Substitutions in a minibinder against an Rmf/CrpP family protein

The target is an Rmf/CrpP family protein from Streptosporangiaceae.

Target sequence: MGEMVSRVALGAARVAGQVSARAGKPITVCPYPAGPRRFAFVDGYLQERPPVVGTVVYDQGEEA

Starting binder sequence: DVAKRILRLVRLIRENIDDDDEVMEIAFHAHYTLSYALNNSGSFSKRIISTIKRSRDLAARLMATDKDEAIILIDEIEDNALLLRDIIREESQ

The predicted pose of the binder on its target:
């Protein structure tokens, strides 16, 4: 780790990601700046649930 | 066509590079698109599956990185999407 972040802080960030995913919130609710806690949040968010139906998708209809 | 969709998402990320939330959201959709393709990959070759998995992992890293690293990862995702397109074209012949 570049900056020392406690295991408790990383665990809390991971749980926050999991809870946010279960609540159907967008990943941008992540309150952490780039760094170890943001990595943990994203990891928890992605592990807990794949994107749910109804998440905004940037899709132009598959044709140029 | 998963490669074309990822290339479009890369373009959108570059257009919105100064908006950290938008980059994160677009990167999430890239990850979603790649994960969906893997879930439906029964007919894909090992080369295609491996390339999709690498792109998915890059998109996950992109969601959590600072802007300097994000620019590098965006280039890697684009390169990997172009490679995926080429592999698909090669295997379709």
């Amino acid at each position: 780790m570049g900056e020392m972040v406690s295991r408790v802080a990383l665990g809390a960030a991971r749980v926050a990601g999991q809870v946010s995913a279960r609540a159907g919130k967008p990943i941008t609710v992540c309150p952490y700046p780039a760094g170890p806690r943001r990595f943990a949040f994203v990891d928890g968010y992605l592990q807990e649930r794949p994107p749910v139906v109804g998440t905004v998708v940037y899709d132009q209809g598959e044709e140029a | 066509d998963v490669a074309k969709r990822i290339l479009r998402l890369v373009r959108l990320i570059r257009e919105n590079i100064d908006d950290d939330d938008e980059v994160m959201e677009i990167a999430f959709h890239a990850h979603y698109t790649l994960s969906y393709a893997l879930n439906n990959s029964g007919s894909f070759s090992k080369r295609i599956i491996s390339t999709i998995k690498r792109s998915r992992d890059l998109a996950a890293r992109l969601m959590a990185t600072d802007k300097d690293e994000a620019i590098i990862l965006i280039d890697e995702i684009e390169d990997n999407a172009l490679l995926l397109r080429d592999i698909i074209r090669e295997e379709s012949q």

Every structure and outcome described here is a computational prediction, and none has been measured.

1. What does H31I do in the binder's second helix, where His31 lies against the target's Leu46? The variant ranks far worse than the starting design, which remains the current lead. No reliable bound arrangement is predicted, so the contacts of Ile31 are unknown. Isoleucine branches close to the backbone, and may be a poor stand-in for a flat, polar ring here.

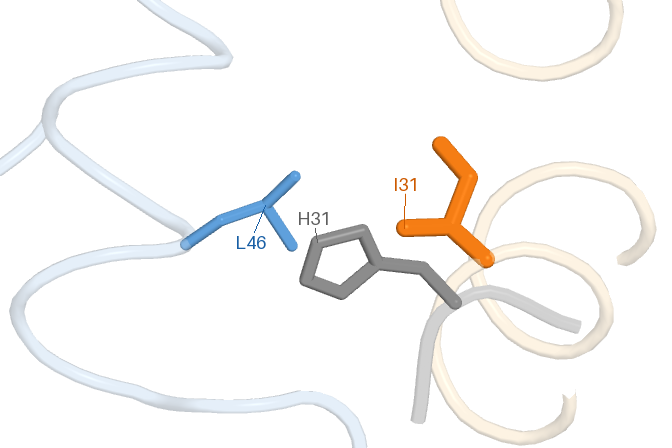
H31I beside target Leu46, with the old side chain in gray, the new one in orange and target residues in blue. Only one of the repeated predictions is pictured each time, with dashes for its possible hydrogen bonds; the text goes by what most predictions agree on, which may be fewer bonds.

2. How does the binder fare with L12V and M24I together? Leu12, in the first helix, touches target Tyr58, while Met24, in the second, sits against target Ile27, Thr28 and Arg38. The pair scores below the current lead and is dropped. The complex is too uncertain to show new contacts. Both substitutions bring in β-branched side chains, which have less reach and suit helices less well, but either could be responsible.

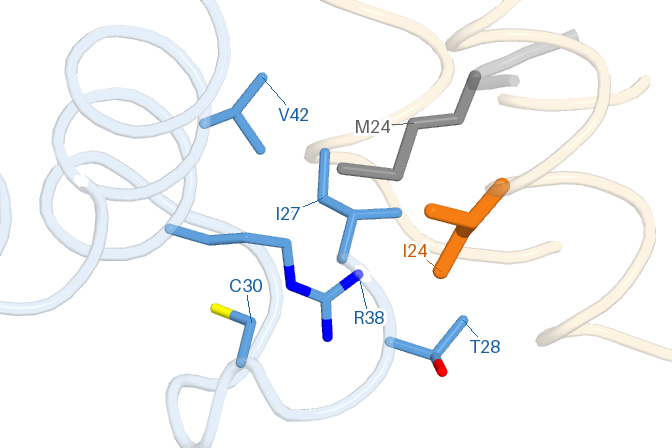
M24I with target Ile27, Thr28, Cys30, Arg38 and Val42.

3. What follows from A64I in the binder's third helix, where Ala64 rests against target Arg38 and Phe39? Predicted binding is weaker, and alanine stays. The variant cannot be placed on the target with confidence. A plausible reading is that the helix comes too close to the target here to accommodate much more than a methyl group.

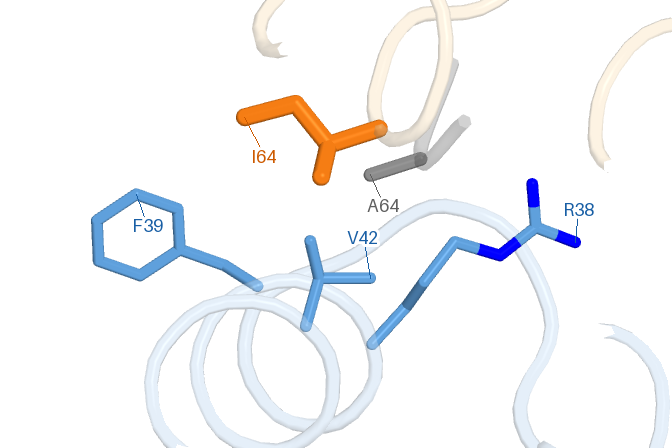
A64I with target Arg38, Phe39 and Val42.

4. What is the effect of K4R in the binder's first helix and N39L in its second, when neither old residue has a consistent contact with the target? The variant ranks better and becomes the current lead. Arg4 still has no regular partner, but Leu39 meets target Val53. Elsewhere, binder Tyr36 gains contact with target Pro51, and the backbones of binder Ala64 and target Gly35 form a hydrogen bond. Leucine probably suits this nonpolar target loop better than an amide does, although its effect is not separated from that of K4R.

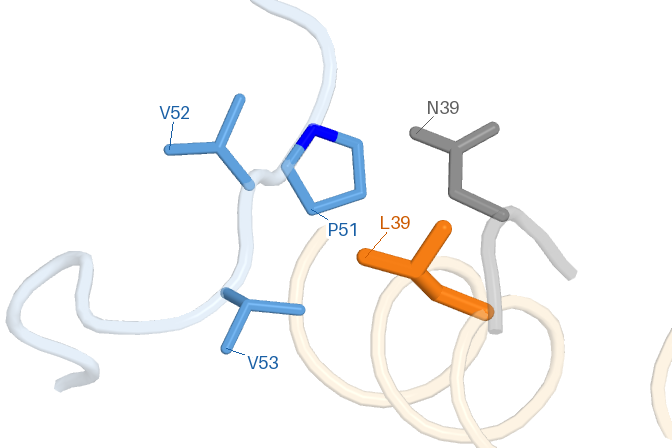
N39L with target Pro51, Val52 and Val53.

5. How do R5M and Y32F compare with the current lead? Arg5, in the binder's first helix, touches target Asp59, and Tyr32, in the second, lies on target Pro51 and hydrogen-bonds to Thr55. The modelled interaction gets weaker, so neither substitution is kept. No dependable model of the complex emerges. Losing the tyrosine hydroxyl could matter, as could losing a positive charge beside an aspartate.

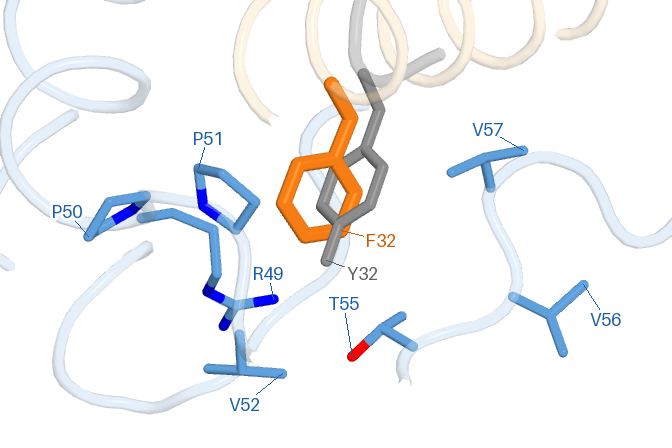
Y32F with nearby target residues, including Pro51, Val52 and Thr55.

6. What happens with Y36L and T65A? Tyr36, in the binder's second helix, contacts target Pro51, and Thr65, in a binder loop, only grazes target Ala34. This variant scores above the current lead and replaces it. Leu36 and Ala65 keep the same partners, while binder His29 loses target Tyr58 and binder Arg61 loses target Phe39. The contacts do not explain the gain, and neither substitution can be credited alone.

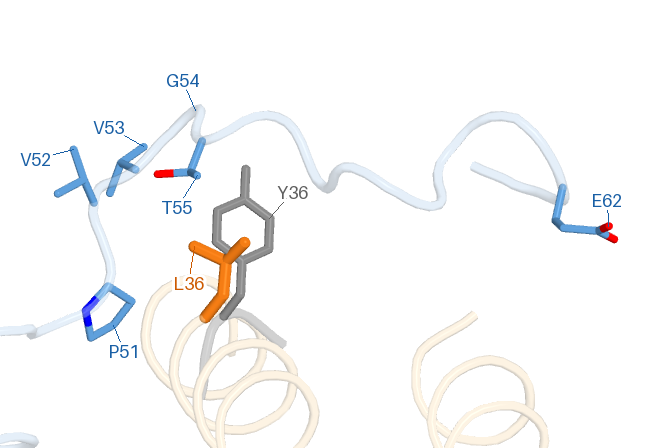
Y36L with target Pro51 through Thr55 and Glu62.

7. Where does A60K rank, given that Ala60 in the binder's third helix makes only glancing contact with target Val42 and Leu46? It ranks better and is carried forward. Lys60 lies along target Phe39, Asp43 and Leu46 and forms a salt bridge with Asp43. Farther off, binder Arg8 gains a salt bridge with target Asp59, and binder Leu9 meets target Tyr58. Lysine seems well matched to this mixed surface, since its hydrocarbon stem can cover nonpolar side chains while its charged tip pairs with the acid.

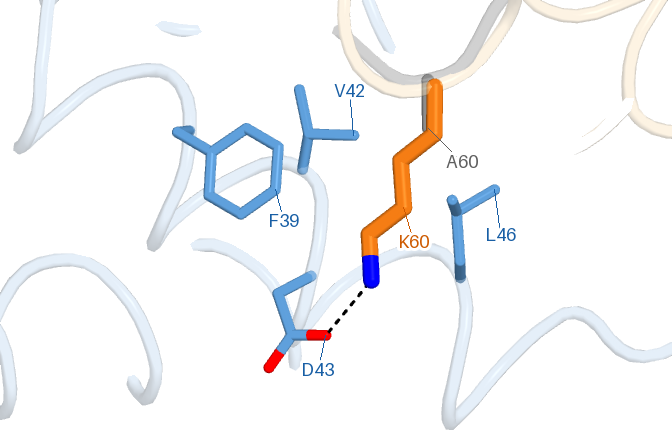
A60K with target Phe39, Val42, Asp43 and Leu46.

8. What comes of I48R in the binder's third helix, where Ile48 has no lasting contact with the target? The ranking is about the same, and the current lead keeps isoleucine. Arg48 does not engage the target either, which probably explains why so large a change in chemistry has so little effect.

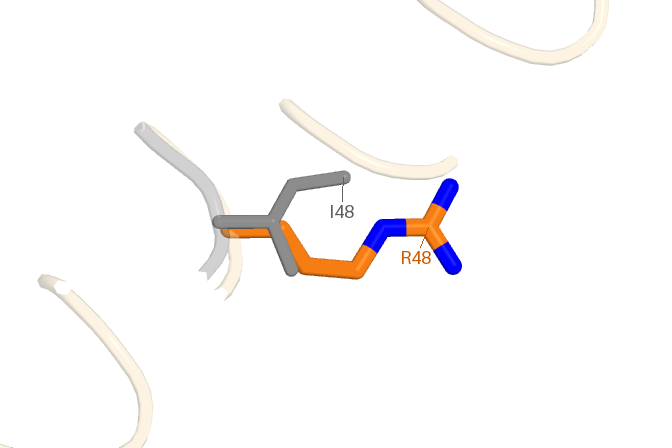
I48R, with no target residue near enough to be drawn.

9. How does the design respond to D1S, at a binder terminus where Asp1 has no regular target partner? Predicted binding is stronger, and the variant becomes the current lead. Ser1 also makes no consistent contact, while binder Leu9 loses its packing against target Tyr58, as does binder Tyr32 against target Thr55. These changes do not account for the improvement. An indirect effect of removing a negative charge is possible.

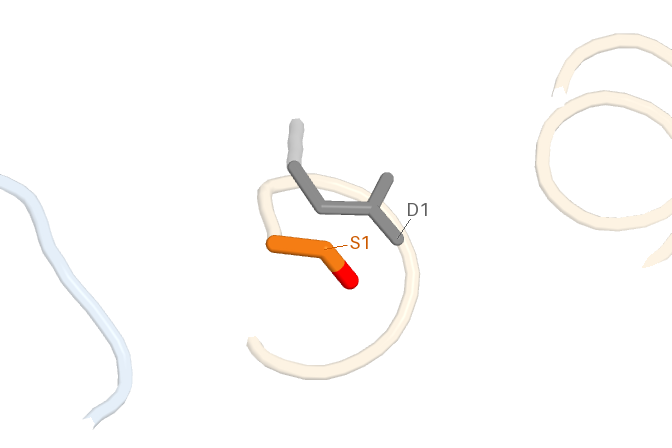
D1S, with no target residue close enough to appear.

10. What do M24L and F28M do in the binder's second helix? Met24 touches target Ile27, Thr28, Cys30 and Arg38, and Phe28 sits against target Ile27, Tyr45 and Leu46. The variant ranks worse and is set aside. Leu24 no longer reaches Cys30 or Arg38, and Met28 loses Leu46, though binder Met63 picks up target Ile27. The long methionine and broad aromatic ring appear to fill this largely hydrophobic surface more completely, but the cost cannot be divided between them.

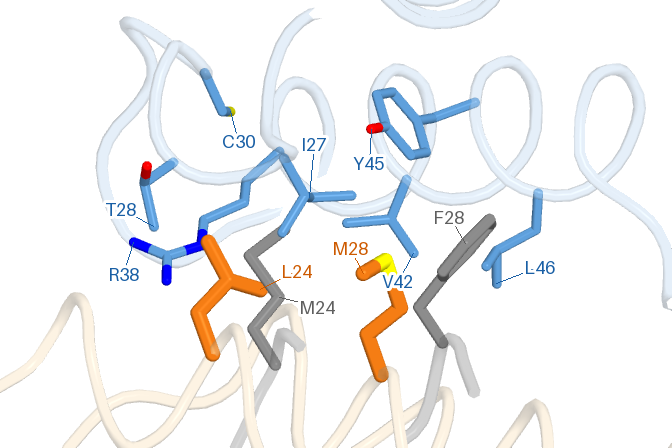
M24L and F28M with target Ile27, Thr28, Cys30, Arg38, Val42, Tyr45 and Leu46.

11. What happens when H31Y replaces the binder histidine that rests on target Leu46? The modelled interaction gets weaker, and His31 is retained. Tyr31 still touches Leu46, and binder Arg5 gains contact with target Asp59, so the contacts reveal no obvious defect. Taken with H31I, the result suggests that histidine's compact shape or its polarity matters here.

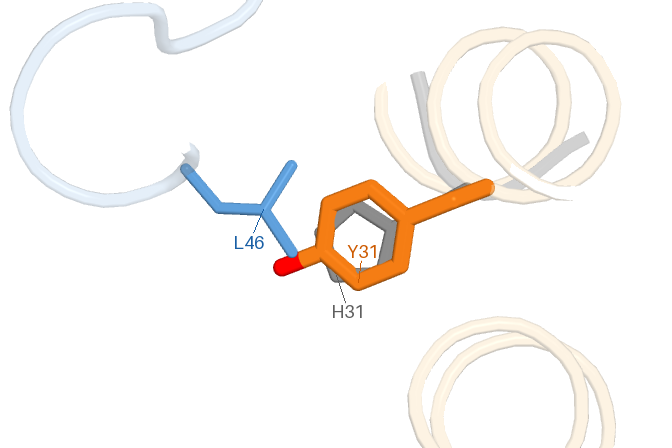
H31Y beside target Leu46.

12. How does the pairing of Y32F and L36F turn out? In the binder's second helix, Tyr32 lies on target Pro51 and hydrogen-bonds to the backbone of Val52, while Leu36 touches target Pro51 and Thr55. The variant scores below the current lead and is not kept. Both phenylalanines contact Pro51, but the hydrogen bond and the Thr55 contact are gone. The missing hydroxyl would be a consistent explanation for both variants containing Y32F, though each carries a second substitution.

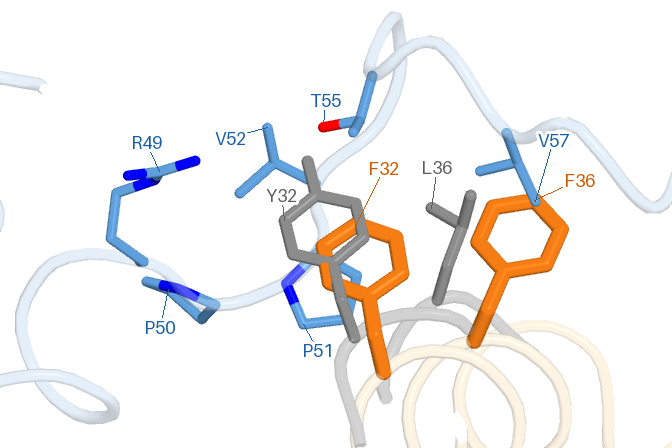
Y32F and L36F with target Arg49, Pro50, Pro51, Val52, Thr55 and Val57.

13. What does A65Y change in the binder loop where Ala65 brushes target Ala34 and Arg38? Predicted binding is weaker, so Ala65 remains. Tyr65 settles against target Phe39 instead, showing that a new contact need not be a benefit. Its bulky ring may disturb the close approach of the neighboring binder Ala64.

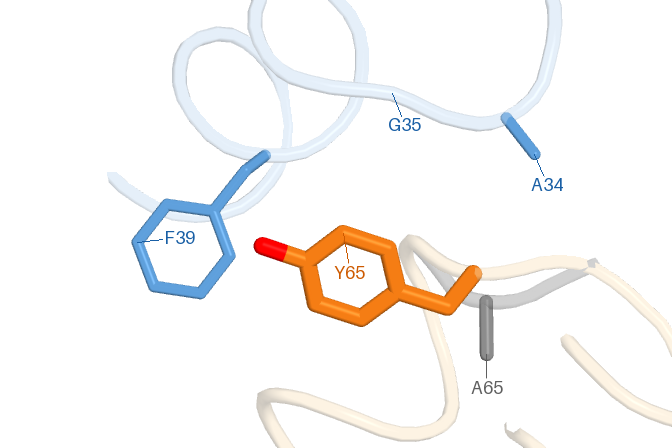
A65Y with target Ala34, Gly35 and Phe39.

14. What is the result of Y32Q, which replaces the binder tyrosine that covers target Pro51 and hydrogen-bonds to the Val52 backbone? It scores about level with the current lead, which keeps Tyr32. Gln32 still touches Pro51 and now hydrogen-bonds to the backbone of target Arg49. Binder Arg5 also gains a salt bridge with target Asp59, and binder Leu9 and Leu36 meet target Tyr58 and Val53, respectively. The position may need packing plus a hydrogen bond to the loop more than it needs a ring, although the other gains could be compensating.

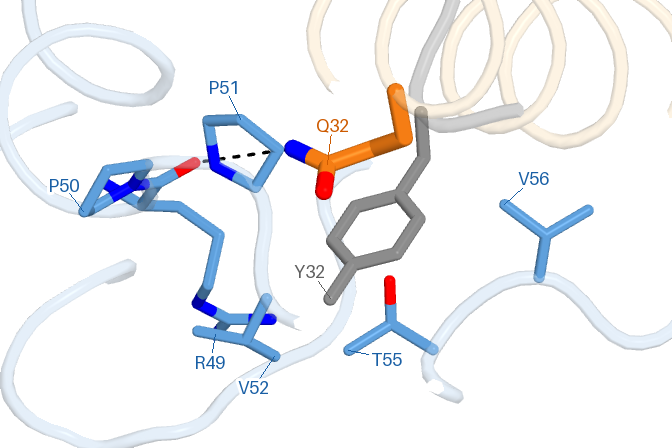
Y32Q with target Arg49, Pro50, Pro51, Val52, Thr55 and Val56.

15. How do H31F and L36R fare in the binder's second helix, where His31 contacts target Leu46 and Leu36 contacts target Pro51 and Thr55? Together they rank worse, and both are dropped. Phe31 stays on Leu46, but Arg36 only skims Pro51 and loses Thr55. A charged side chain may be ill suited to this nonpolar stretch of loop. The other replacements of His31 also rank worse, however, so H31F could account for some or all of the loss.

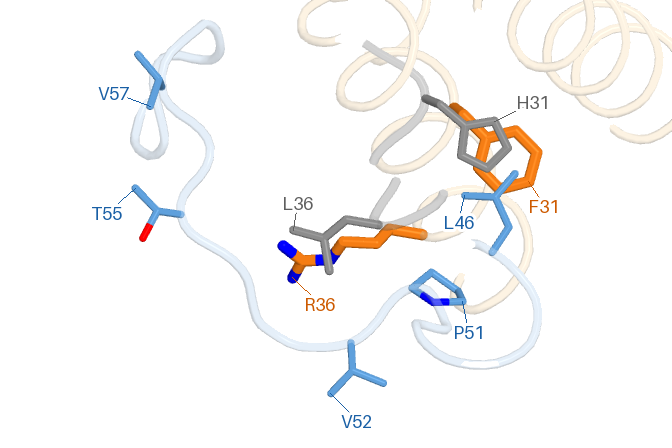
H31F and L36R with target Leu46, Pro51, Val52, Thr55 and Val57.

16. What is the effect of A64M, where binder Ala64 nestles against target Arg38 and Phe39 and shares a backbone hydrogen bond with Gly35? The variant scores far below the current lead, and alanine is kept. Met64 touches target Phe39 and Val42, but the hydrogen bond and Arg38 contact disappear, and binder Lys60 loses its packing against target Phe39 and Asp43. As with A64I, the likely problem is size: a larger side chain may push the third helix away and loosen its neighbors' contacts.

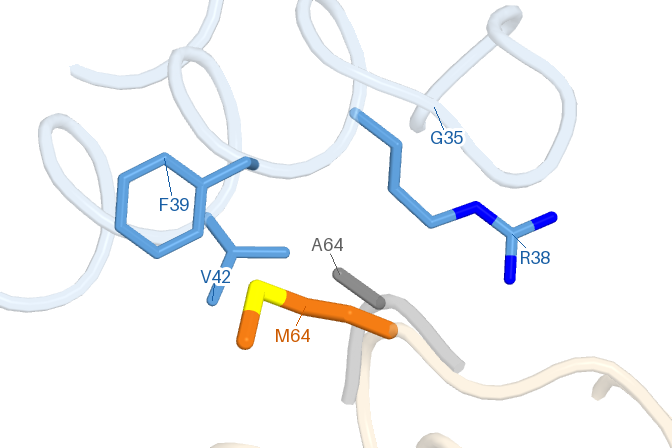
A64M with target Gly35, Arg38, Phe39 and Val42.

17. What follows from R8Y in the binder's first helix, where Arg8 has no persistent target contact in the current lead? Predicted binding is essentially unchanged, and the substitution is not adopted. Tyr8 finds no regular partner either. This suggests that the earlier salt bridge from Arg8 to target Asp59 is not an important support for the current lead.

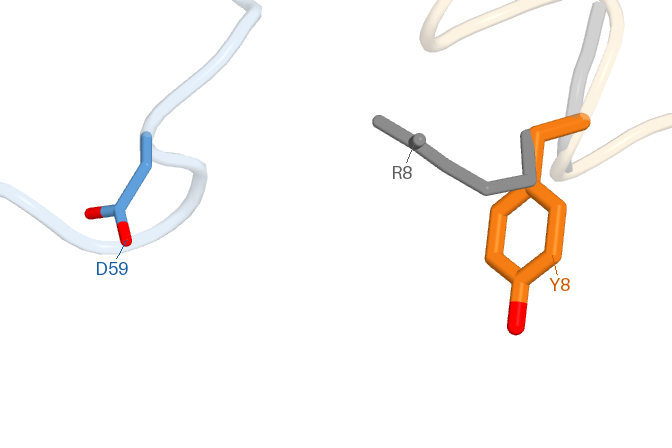
R8Y with target Asp59.

18. Where do R5F and R8T place the design? Both are in the binder's first helix, where Arg5 lightly touches target Val57 and Arg8 has no consistent partner. The modelled interaction gets much weaker, and the current lead stands. Phe5 lies against target Val57 and Tyr58 while Thr8 remains unengaged, so the contacts do not explain the drop. Removing two positive charges, or placing threonine within a helix, might contribute.

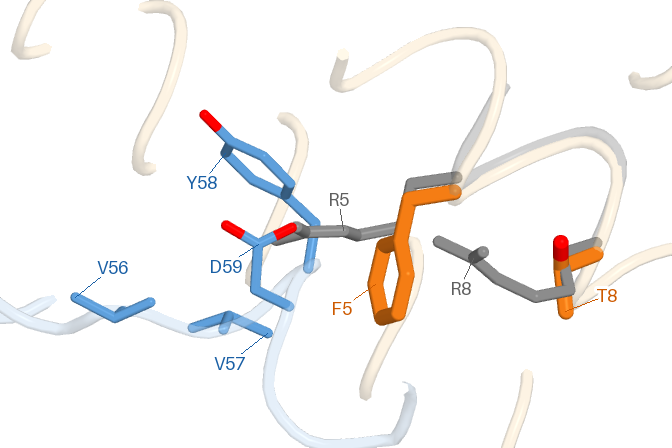
R5F and R8T with target Val56, Val57, Tyr58 and Asp59.

19. What does M63Y do in the binder's third helix, where Met63 sits against target Val42 and Leu46? It ranks far worse, and methionine stays. The prediction gives no trustworthy placement of the binder from which to read contacts. Flexible methionine can probably mold itself to this hydrophobic surface in a way that a rigid ring with a polar tip cannot.

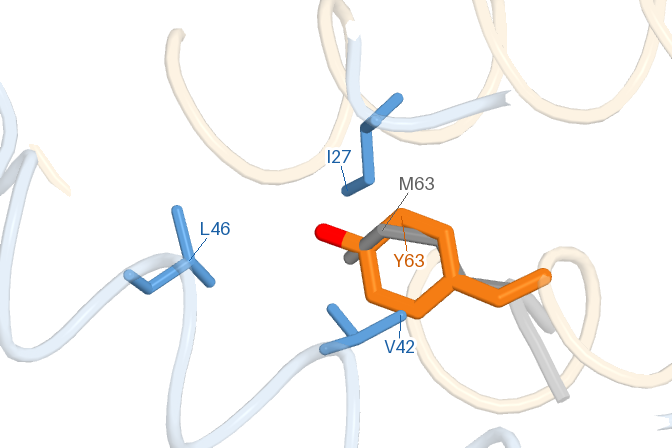
M63Y with target Ile27, Val42 and Leu46.

The best design overall is variant 9, which carries D1S, K4R, Y36L, N39L, A60K and T65A. It ranks far better than the starting design, and its interface is predicted with confidence.

Final binder sequence: SVARRILRLVRLIRENIDDDDEVMEIAFHAHYTLSLALLNSGSFSKRIISTIKRSRDLAKRLMAADKDEAIILIDEIEDNALLLRDIIREESQ

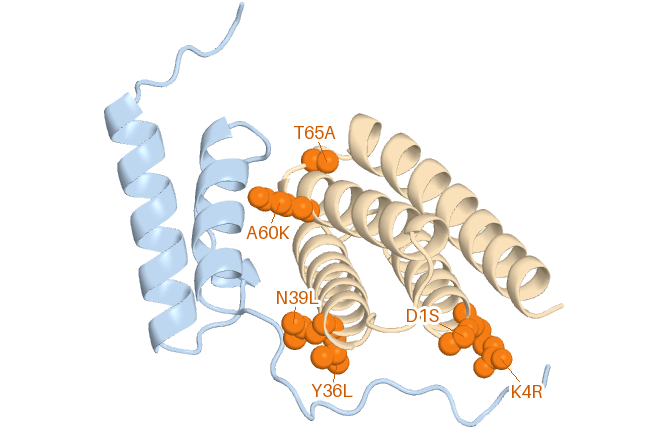
The whole final complex, with the target in pale blue, the binder in pale orange and the side chains that differ from the start as orange spheres.

Against this target, the predictions favor a closely fitted, mostly hydrophobic core supplied by the binder's second and third helices. Binder Met24, Phe28, His31 and Met63 together cover target Ile27, Val42, Tyr45 and Leu46. The preferred side chains are flexible methionines at 24 and 63, a broad ring at 28 and histidine at 31, although positions 24 and 28 are only tested together.

Beside that core, the predictions favor lysine at binder position 60, where it can lie along target Phe39 and Leu46 and pair with Asp43. Binder Asp20 forms another salt bridge, with target Arg38, but its importance is untested. Small residues do best at binder positions 64 and 65, where Ala64 appears to let the backbone approach target Gly35.

Along the target loop around Pro51, binder position 32 seems to need a side chain that both packs and hydrogen-bonds to the backbone, as tyrosine and glutamine do. Leucines at binder positions 36 and 39 also appear to suit this loop, though each arrives alongside another substitution. Ser1 is favored over aspartate for reasons the contacts do not show, and binder positions 8 and 48 tolerate the single substitutions tried.

The changes to avoid, on these predictions, are added bulk at binder positions 64 and 65, tyrosine at 63, and a branched side chain or larger ring at 31. With less certainty, the same goes for replacing Met24 or Phe28, removing the hydrogen-bonding group at 32, putting phenylalanine or arginine at 36, and exchanging Arg5 for a hydrophobic residue.